# Nanobody changes against molybdopterin converting factor subunit 1

The starting design is a 124-residue nanobody that sits on its target, molybdopterin converting factor subunit 1 from Marinomonas, mainly through CDR2 and CDR3. Every structure here is computed rather than measured, as is every verdict on whether a change helps, harms or preserves binding.

Target: MHKLDVVFFASLRESLGKEKVTIELDKVTSIEEIKQAVASLLDNPDPLFEEGIQASIDYNFARDSSKVDPESVKEVAFFPPVTGG

Starting design: QVQLVESGGGLVQAGGSLKVSCAASGRTSSIRDMAWFRQAPGKEREFVSGIDWSGIRIYADSVKGRFTISRDNTKNTVSLQMDSLKPEDTAVYYCAAITGRYPLNRLTPENAYWGQGTQVTVSS

In silico complex, binder last:
């Protein structure tokens, strides 16, 4: 069993009203599956699913299809596009 | 078409442990995600923990670090191990299951299958 922190930055953090949630997983899964799972910990998950929301795996840009290996990954982050400032 | 039956509830002293289980029957192959909710007297039913089809486990803040959800695919059961119990954990615990994809903290009688609940009472 591995813990994974999922962090929200910038205006996304403000819109969601949360800075971080923690989930547990044992096997490789995708950013898309993680996004869906964390939605269950949010009062209003809609901002997380807006067009242009970006993701990272341990500080490297990732796509929804990117795989997260719980043996090696400590953090996944979601944040708005830089140009939306 | 899916029936859920909770078991394992009871009376336990504060600081103690208890395990509740939920057995699914019927068209169990259609179940994707399962969750535990609880409802204390005079309060709204609240999300406690969930486990999705991919095995990701999630917990409400109030129980994180104390409760552990697990799923046994061979027996079609989901369990909740509750450690370090507090009087405020006293509630009827409900098992829920869904066949599609939907946020587990927003399940209702209309969008999920529910069990009848099991009473957990934590005395001081």
């Amino acid at each position: 069993m591995h813990k994974l922190d999922v962090v929200f930055f910038a205006s996304l953090r403000e819109s969601l009203g949360k800075e971080k949630v923690t989930i547990e997983l044992d096997k490789v899964t995708s950013i898309e599956e993680i996004k869906q799972a964390v939605a269950s910990l949010l009062d209003n998950p809609d901002p997380l699913f807006e067009e242009g929301i970006q993701a990272s795996i341990d500080y490297n840009f990732a796509r929804d299809s990117s795989k997260v290996d719980p043996e090696s990954v400590k953090e996944v982050a979601f944040f708005p596009p830089v140009t939306g400032g | 078409q899916v029936q859920l039956v909770e078991s394992g509830g009871g009376l336990v002293q504060a600081g103690g442990s208890l395990k509740v289980s939920c057995a699914a029957s019927g068209r169990t192959s259609s179940i994707r995600d399962m969750a535990w909710f609880r409802q204390a007297p005079g309060k709204e039913r609240e999300f406690v923990s969930g486990i999705d089809w991919s095995g990701i486990r999630i917990y409400a803040d109030s129980v994180k670090g104390r409760f552990t959800i697990s799923r046994d695919n061979t027996k079609n059961t989901v369990s909740l191990q509750m450690d370090s119990l507090k009087p405020e954990d006293t509630a009827v615990y409900y098992c829920a299951a869904i066949t599609g994809r939907y946020p587990l903290n927003r399940l209702t009688p209309e969008n999920a299958y529910w069990g009848q609940g099991t009473q957990v009472t934590v005395s001081s």

Numbering is sequential along each chain, not by an antibody scheme. In CDR2, I56 and I58 lie between a target strand (I23) and helix (E33 to L41), and D52 is near target E33. R57 pairs backbones with target E24 and forms salt bridges to E24 and D26, while Y59 rests on E24. In CDR3, R101 bridges to target E33, and L104, N105 and R106 hydrogen-bond around the helix end, from S40 to D43. Framework D61 pairs with target K18.

## L to W at position 104

Set against the starting design, the L to W mutant at position 104 is predicted to bind far more weakly. Tryptophan keeps a backbone hydrogen bond to target S40 and adds packing there, but binder I58 leaves S40 and R101 loses its salt bridge to target E33. The bulky ring may shift the binder's seating.

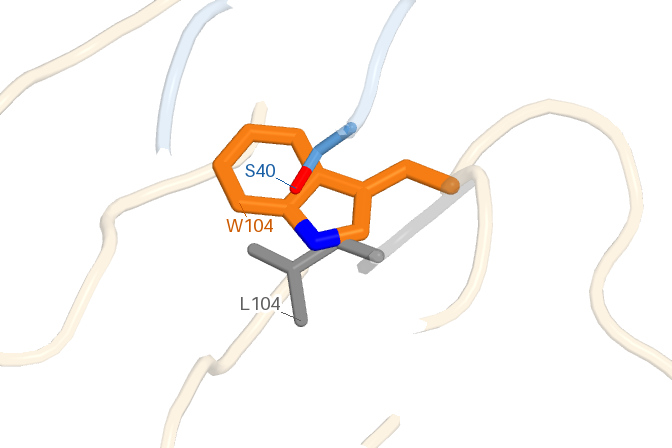
L to W at position 104 beside target S40, with the old side chain gray, the new one orange and target residues blue. The close-ups each come from a single predicted structure, whose polar contacts are dashed; the text follows the consensus of the predictions, so the two can differ.

## I to G at position 56, R to M at position 57

With I to G at position 56 and R to M at position 57, predicted binding is much looser, and no reliable pose emerges. Glycine has no side chain to cover target I23, I34 and A37, and methionine has no charge for E24 and D26. Either loss could be responsible.

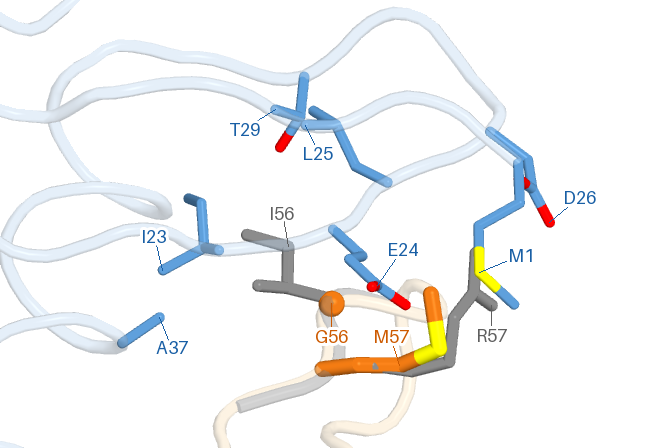
The changes at 56 and 57, laid onto the earlier pose, near target I23, E24, D26 and A37.

## I to L at position 58

For I to L at position 58, the predicted outcome is a gain of affinity. Leucine keeps target I23 and L41 and trades polar S40 for A37, while binder I56 moves from target E33 to T29. Its different branching may suit this hydrophobic patch. The mutant becomes the running best.

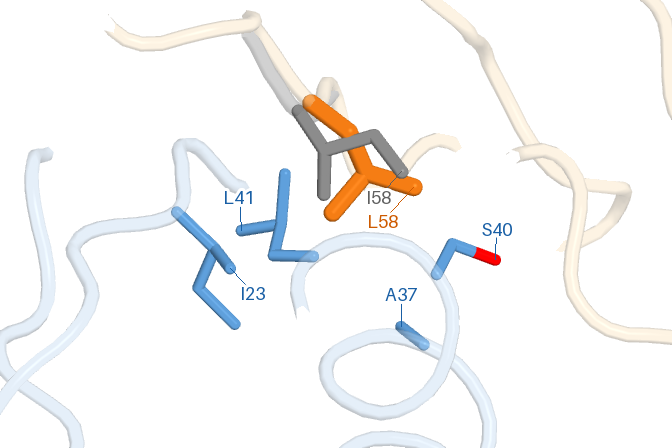
I to L at position 58 among target I23, A37, S40 and L41.

## R to F at position 32, Y to F at position 102

Swapping R to F at position 32 and Y to F at position 102 is expected to leave a weaker binder. In CDR1, R32 has a salt bridge to target E33, whereas phenylalanine finds no lasting contact. Position 102 only grazes target S40 either way. The lost charge pair is the likelier cause, though it is not tested alone.

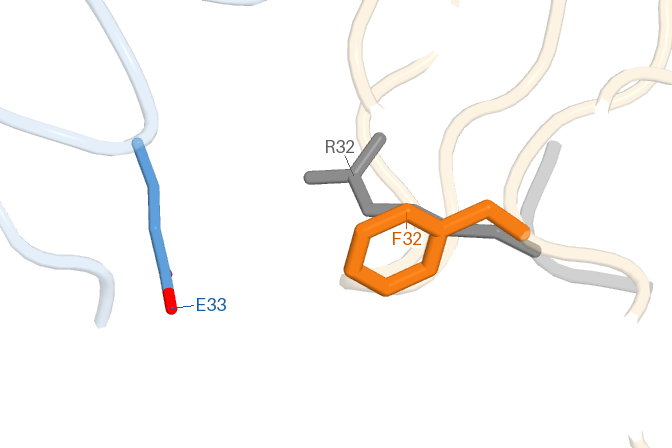
R to F at position 32 near target E33.

## P to S at position 103

Upon changing P to S at position 103, the complex is predicted to form far less readily. Proline rests on target A39, and the serine mutant has no dependable pose. Serine gives up both nonpolar surface and a ring that may hold CDR3 in shape.

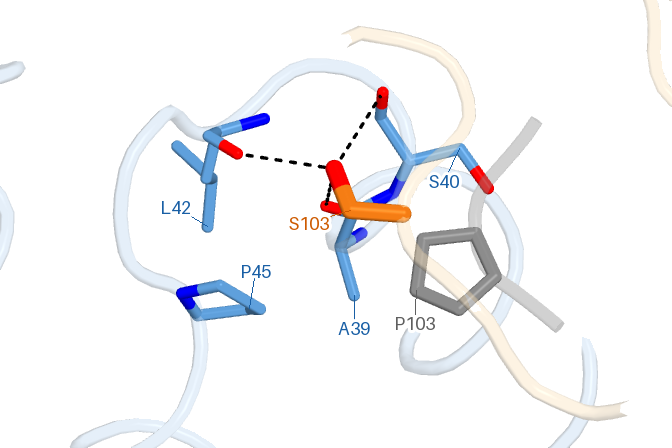
P to S at position 103 with target A39, S40, L42 and P45.

## S to R at position 54, I to D at position 56

The mutant with S to R at position 54 and I to D at position 56 is computed to bind far worse than the running best, and cannot be placed with confidence. S54 only brushes the target, but I56 covers target I23, T29, I34 and A37. Burying a carboxylate there, close to target E33, is probably costly, although the large arginine may contribute.

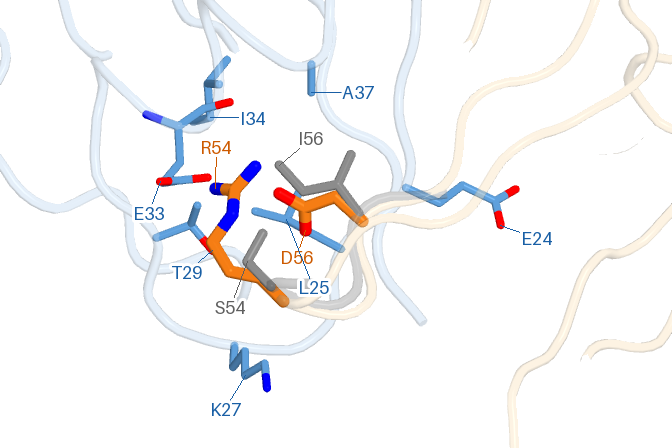
The changes at 54 and 56, laid onto the earlier pose, near target K27, T29, E33, I34 and A37.

## Y to F at position 102, N to L at position 105

With Y to F at position 102 and N to L at position 105, the binder is predicted to hold the target more loosely. Position 102 stays marginal. N105 hydrogen-bonds to the backbone of target S40 and L42; leucine keeps a main-chain bond to S40 and packs against L41, L42 and D43. Binder R101 also loses its salt bridge. The added packing apparently cannot repay the lost polar contacts.

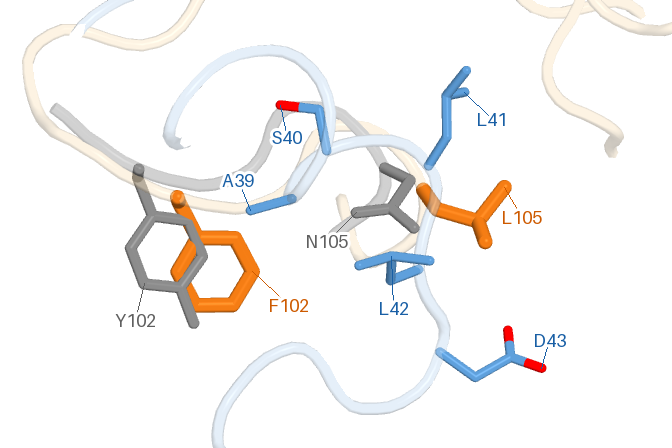
The changes at 102 and 105 beside target A39 to D43.

## Y to L at position 102

For Y to L at position 102, the prediction is essentially unchanged affinity. The faint contact with target S40 disappears, and binder R106 lets go of target L42 and P45. The aromatic ring seems to contribute little. The running best stays as it is.

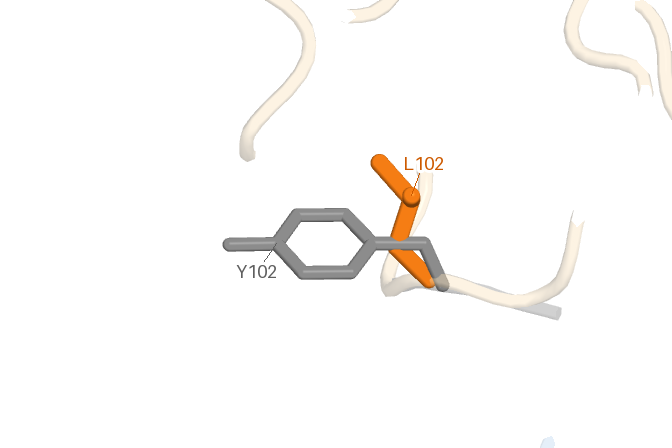
Y to L at position 102, with no target residue close enough to draw.

## N to S at position 105

Swapping N to S at position 105 should, by the computation, leave a much weaker binder. Serine still bonds to the backbone of target S40 but loses the packing there and the bond to L42, as binder R106 loses its own L42 bond. Serine is probably too short to span the helix end, and it lacks leucine's compensating bulk.

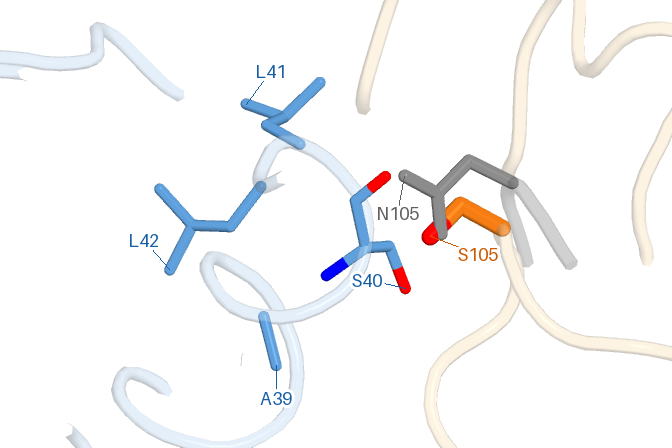
N to S at position 105 with target A39, S40, L41 and L42.

## D to L at position 52

Upon changing D to L at position 52, the complex is predicted to form more readily. Aspartate sits near the like charge of target E33, whereas leucine packs against target A37. Replacing repulsion with a nonpolar contact plausibly outweighs the contacts shed by binder I56 and R106. This becomes the running best.

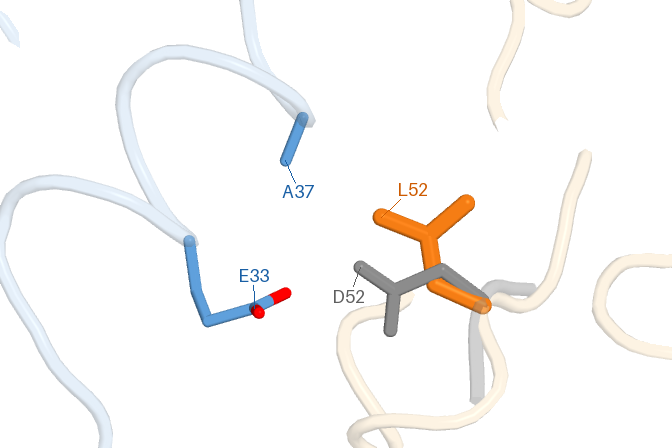
D to L at position 52 beside target E33 and A37.

## L to I at position 58, P to Y at position 103

Set against the running best, the mutant with L to I at position 58 and P to Y at position 103 is indistinguishable in predicted binding. Isoleucine adds target S40 to its contacts, and tyrosine keeps target A39 while reaching P45 and F49. Since leucine earlier beat isoleucine, opposing effects may cancel. Neither change is kept.

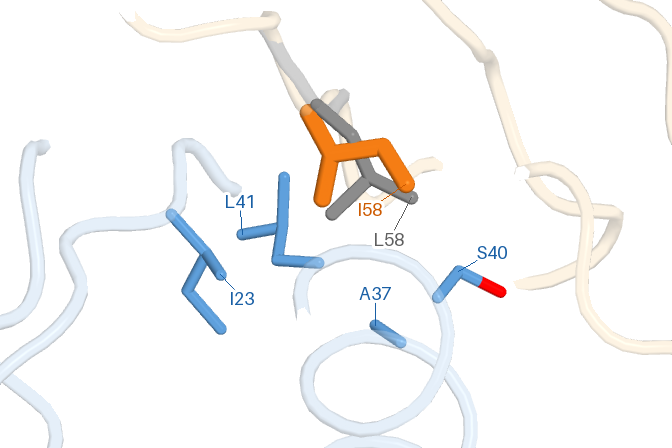
L to I at position 58 among target I23, A37, S40 and L41.

## L to R at position 104

With L to R at position 104, modelled binding is far looser. The backbone bond to target S40 gives way to packing on target F49. Binder P103 loses target A39, and N105 loses its hold on S40. Like tryptophan, the long arginine appears to unseat its neighbors.

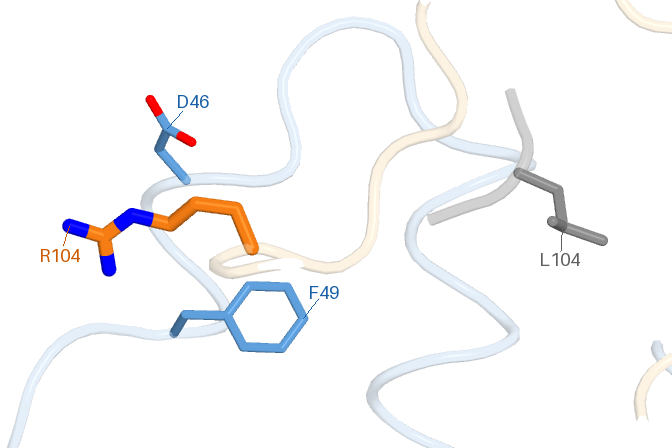
L to R at position 104 near target D46 and F49, with the old binder laid onto the new pose.

## R to Q at position 106

For R to Q at position 106, the predicted outcome is no real change in affinity. Both residues hydrogen-bond to the backbone of target D43, which suggests that the positive charge is dispensable. The running best retains arginine.

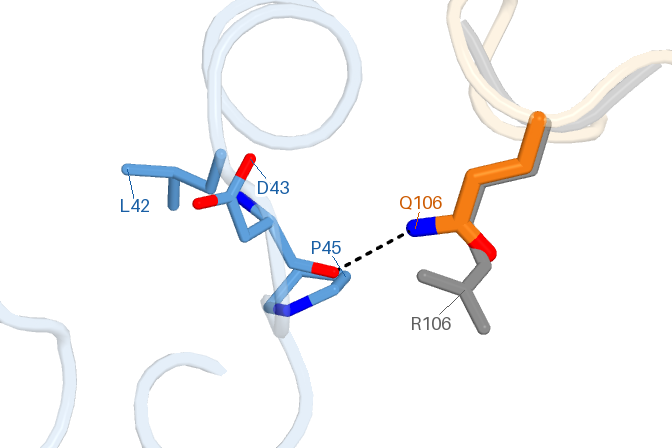
R to Q at position 106 with target L42, D43 and P45.

## I to L at position 56

Swapping I to L at position 56 is expected to leave a far weaker binder, with no trustworthy pose. Isoleucine sits against target I23 and A37. Leucine is equally large and similarly hydrophobic, so this spot probably selects for shape, including the branch close to the backbone.

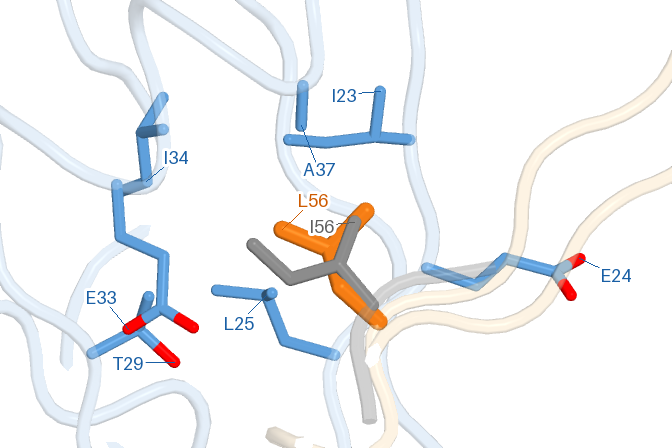
I to L at position 56 amid target I23, T29, E33, I34 and A37.

## P to S at position 103, with L52 present

Upon changing P to S at position 103 in the current running best, the complex is predicted to form much less readily. This time a pose is available: serine merely skims target A39 and S40, binder R101 loses its salt bridge, and N105 loses its bond to S40. That fits a loosening of the whole loop.

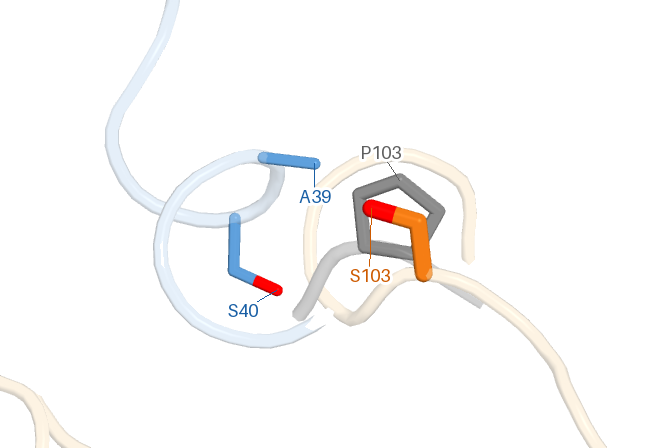
P to S at position 103 beside target A39 and S40.

## L to V at position 58, Y to L at position 59

The mutant with L to V at position 58 and Y to L at position 59 is predicted to bind better than the running best. Valine keeps target A37 and L41 but loses I23, and L59 rests on target E24 as tyrosine did. Binder S54 gains target E33, and I56 gains T29 and E33. Smaller side chains may let CDR2 settle closer, though neither change can be credited alone. Both are carried forward.

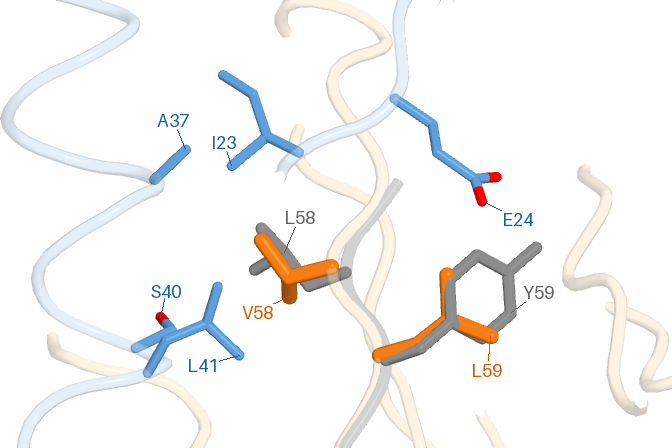
The changes at 58 and 59 with target I23, E24, A37, S40 and L41.

## P to H at position 103

With P to H at position 103, the binder is predicted to hold the target more loosely. Histidine keeps target A39 and adds P45 and F49, as tyrosine did, so the contacts do not explain the decline. Proline stays.

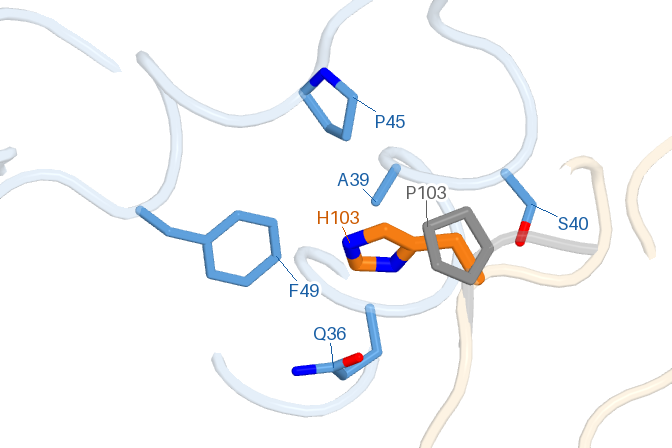
P to H at position 103 near target A39, P45 and F49.

## The overall best

The best design carries D to L at position 52, I to V at position 58 and Y to L at position 59. Its interface is modelled with confidence, and its predicted binding is far better than the start's.

Final design: QVQLVESGGGLVQAGGSLKVSCAASGRTSSIRDMAWFRQAPGKEREFVSGILWSGIRVLADSVKGRFTISRDNTKNTVSLQMDSLKPEDTAVYYCAAITGRYPLNRLTPENAYWGQGTQVTVSS

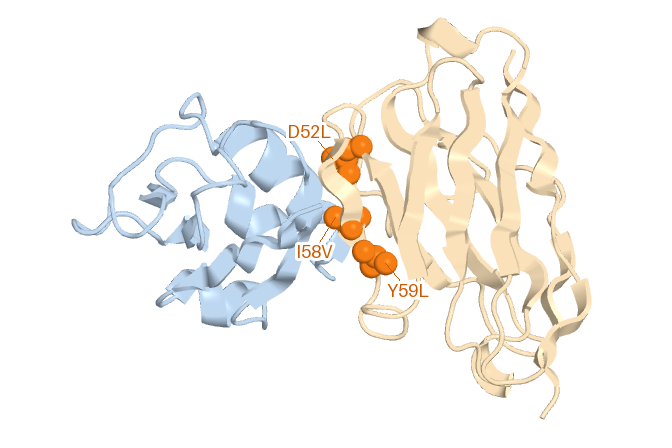
The whole final complex, with the target pale blue, the binder pale orange and the side chains that differ from the start as orange spheres.

## What this target wants

The predictions favor a closely fitted, nonpolar CDR2 over target I23, I34, A37 and L41. That means isoleucine at binder position 56, leucine rather than an acid at 52, and a compact aliphatic residue at 58, best as valine alongside L59. R57 keeps its backbone pairing with target E24, and arginines at 32 and 101 suit the charge of target E33.

In CDR3, the predictions favor P103 on target A39, leucine at 104 and an asparagine at 105 that bonds to the backbone of target S40 and L42. Position 102 tolerates leucine, and 106 tolerates glutamine. They argue against replacing I56, serine or histidine at 103, tryptophan or arginine at 104, and serine at 105.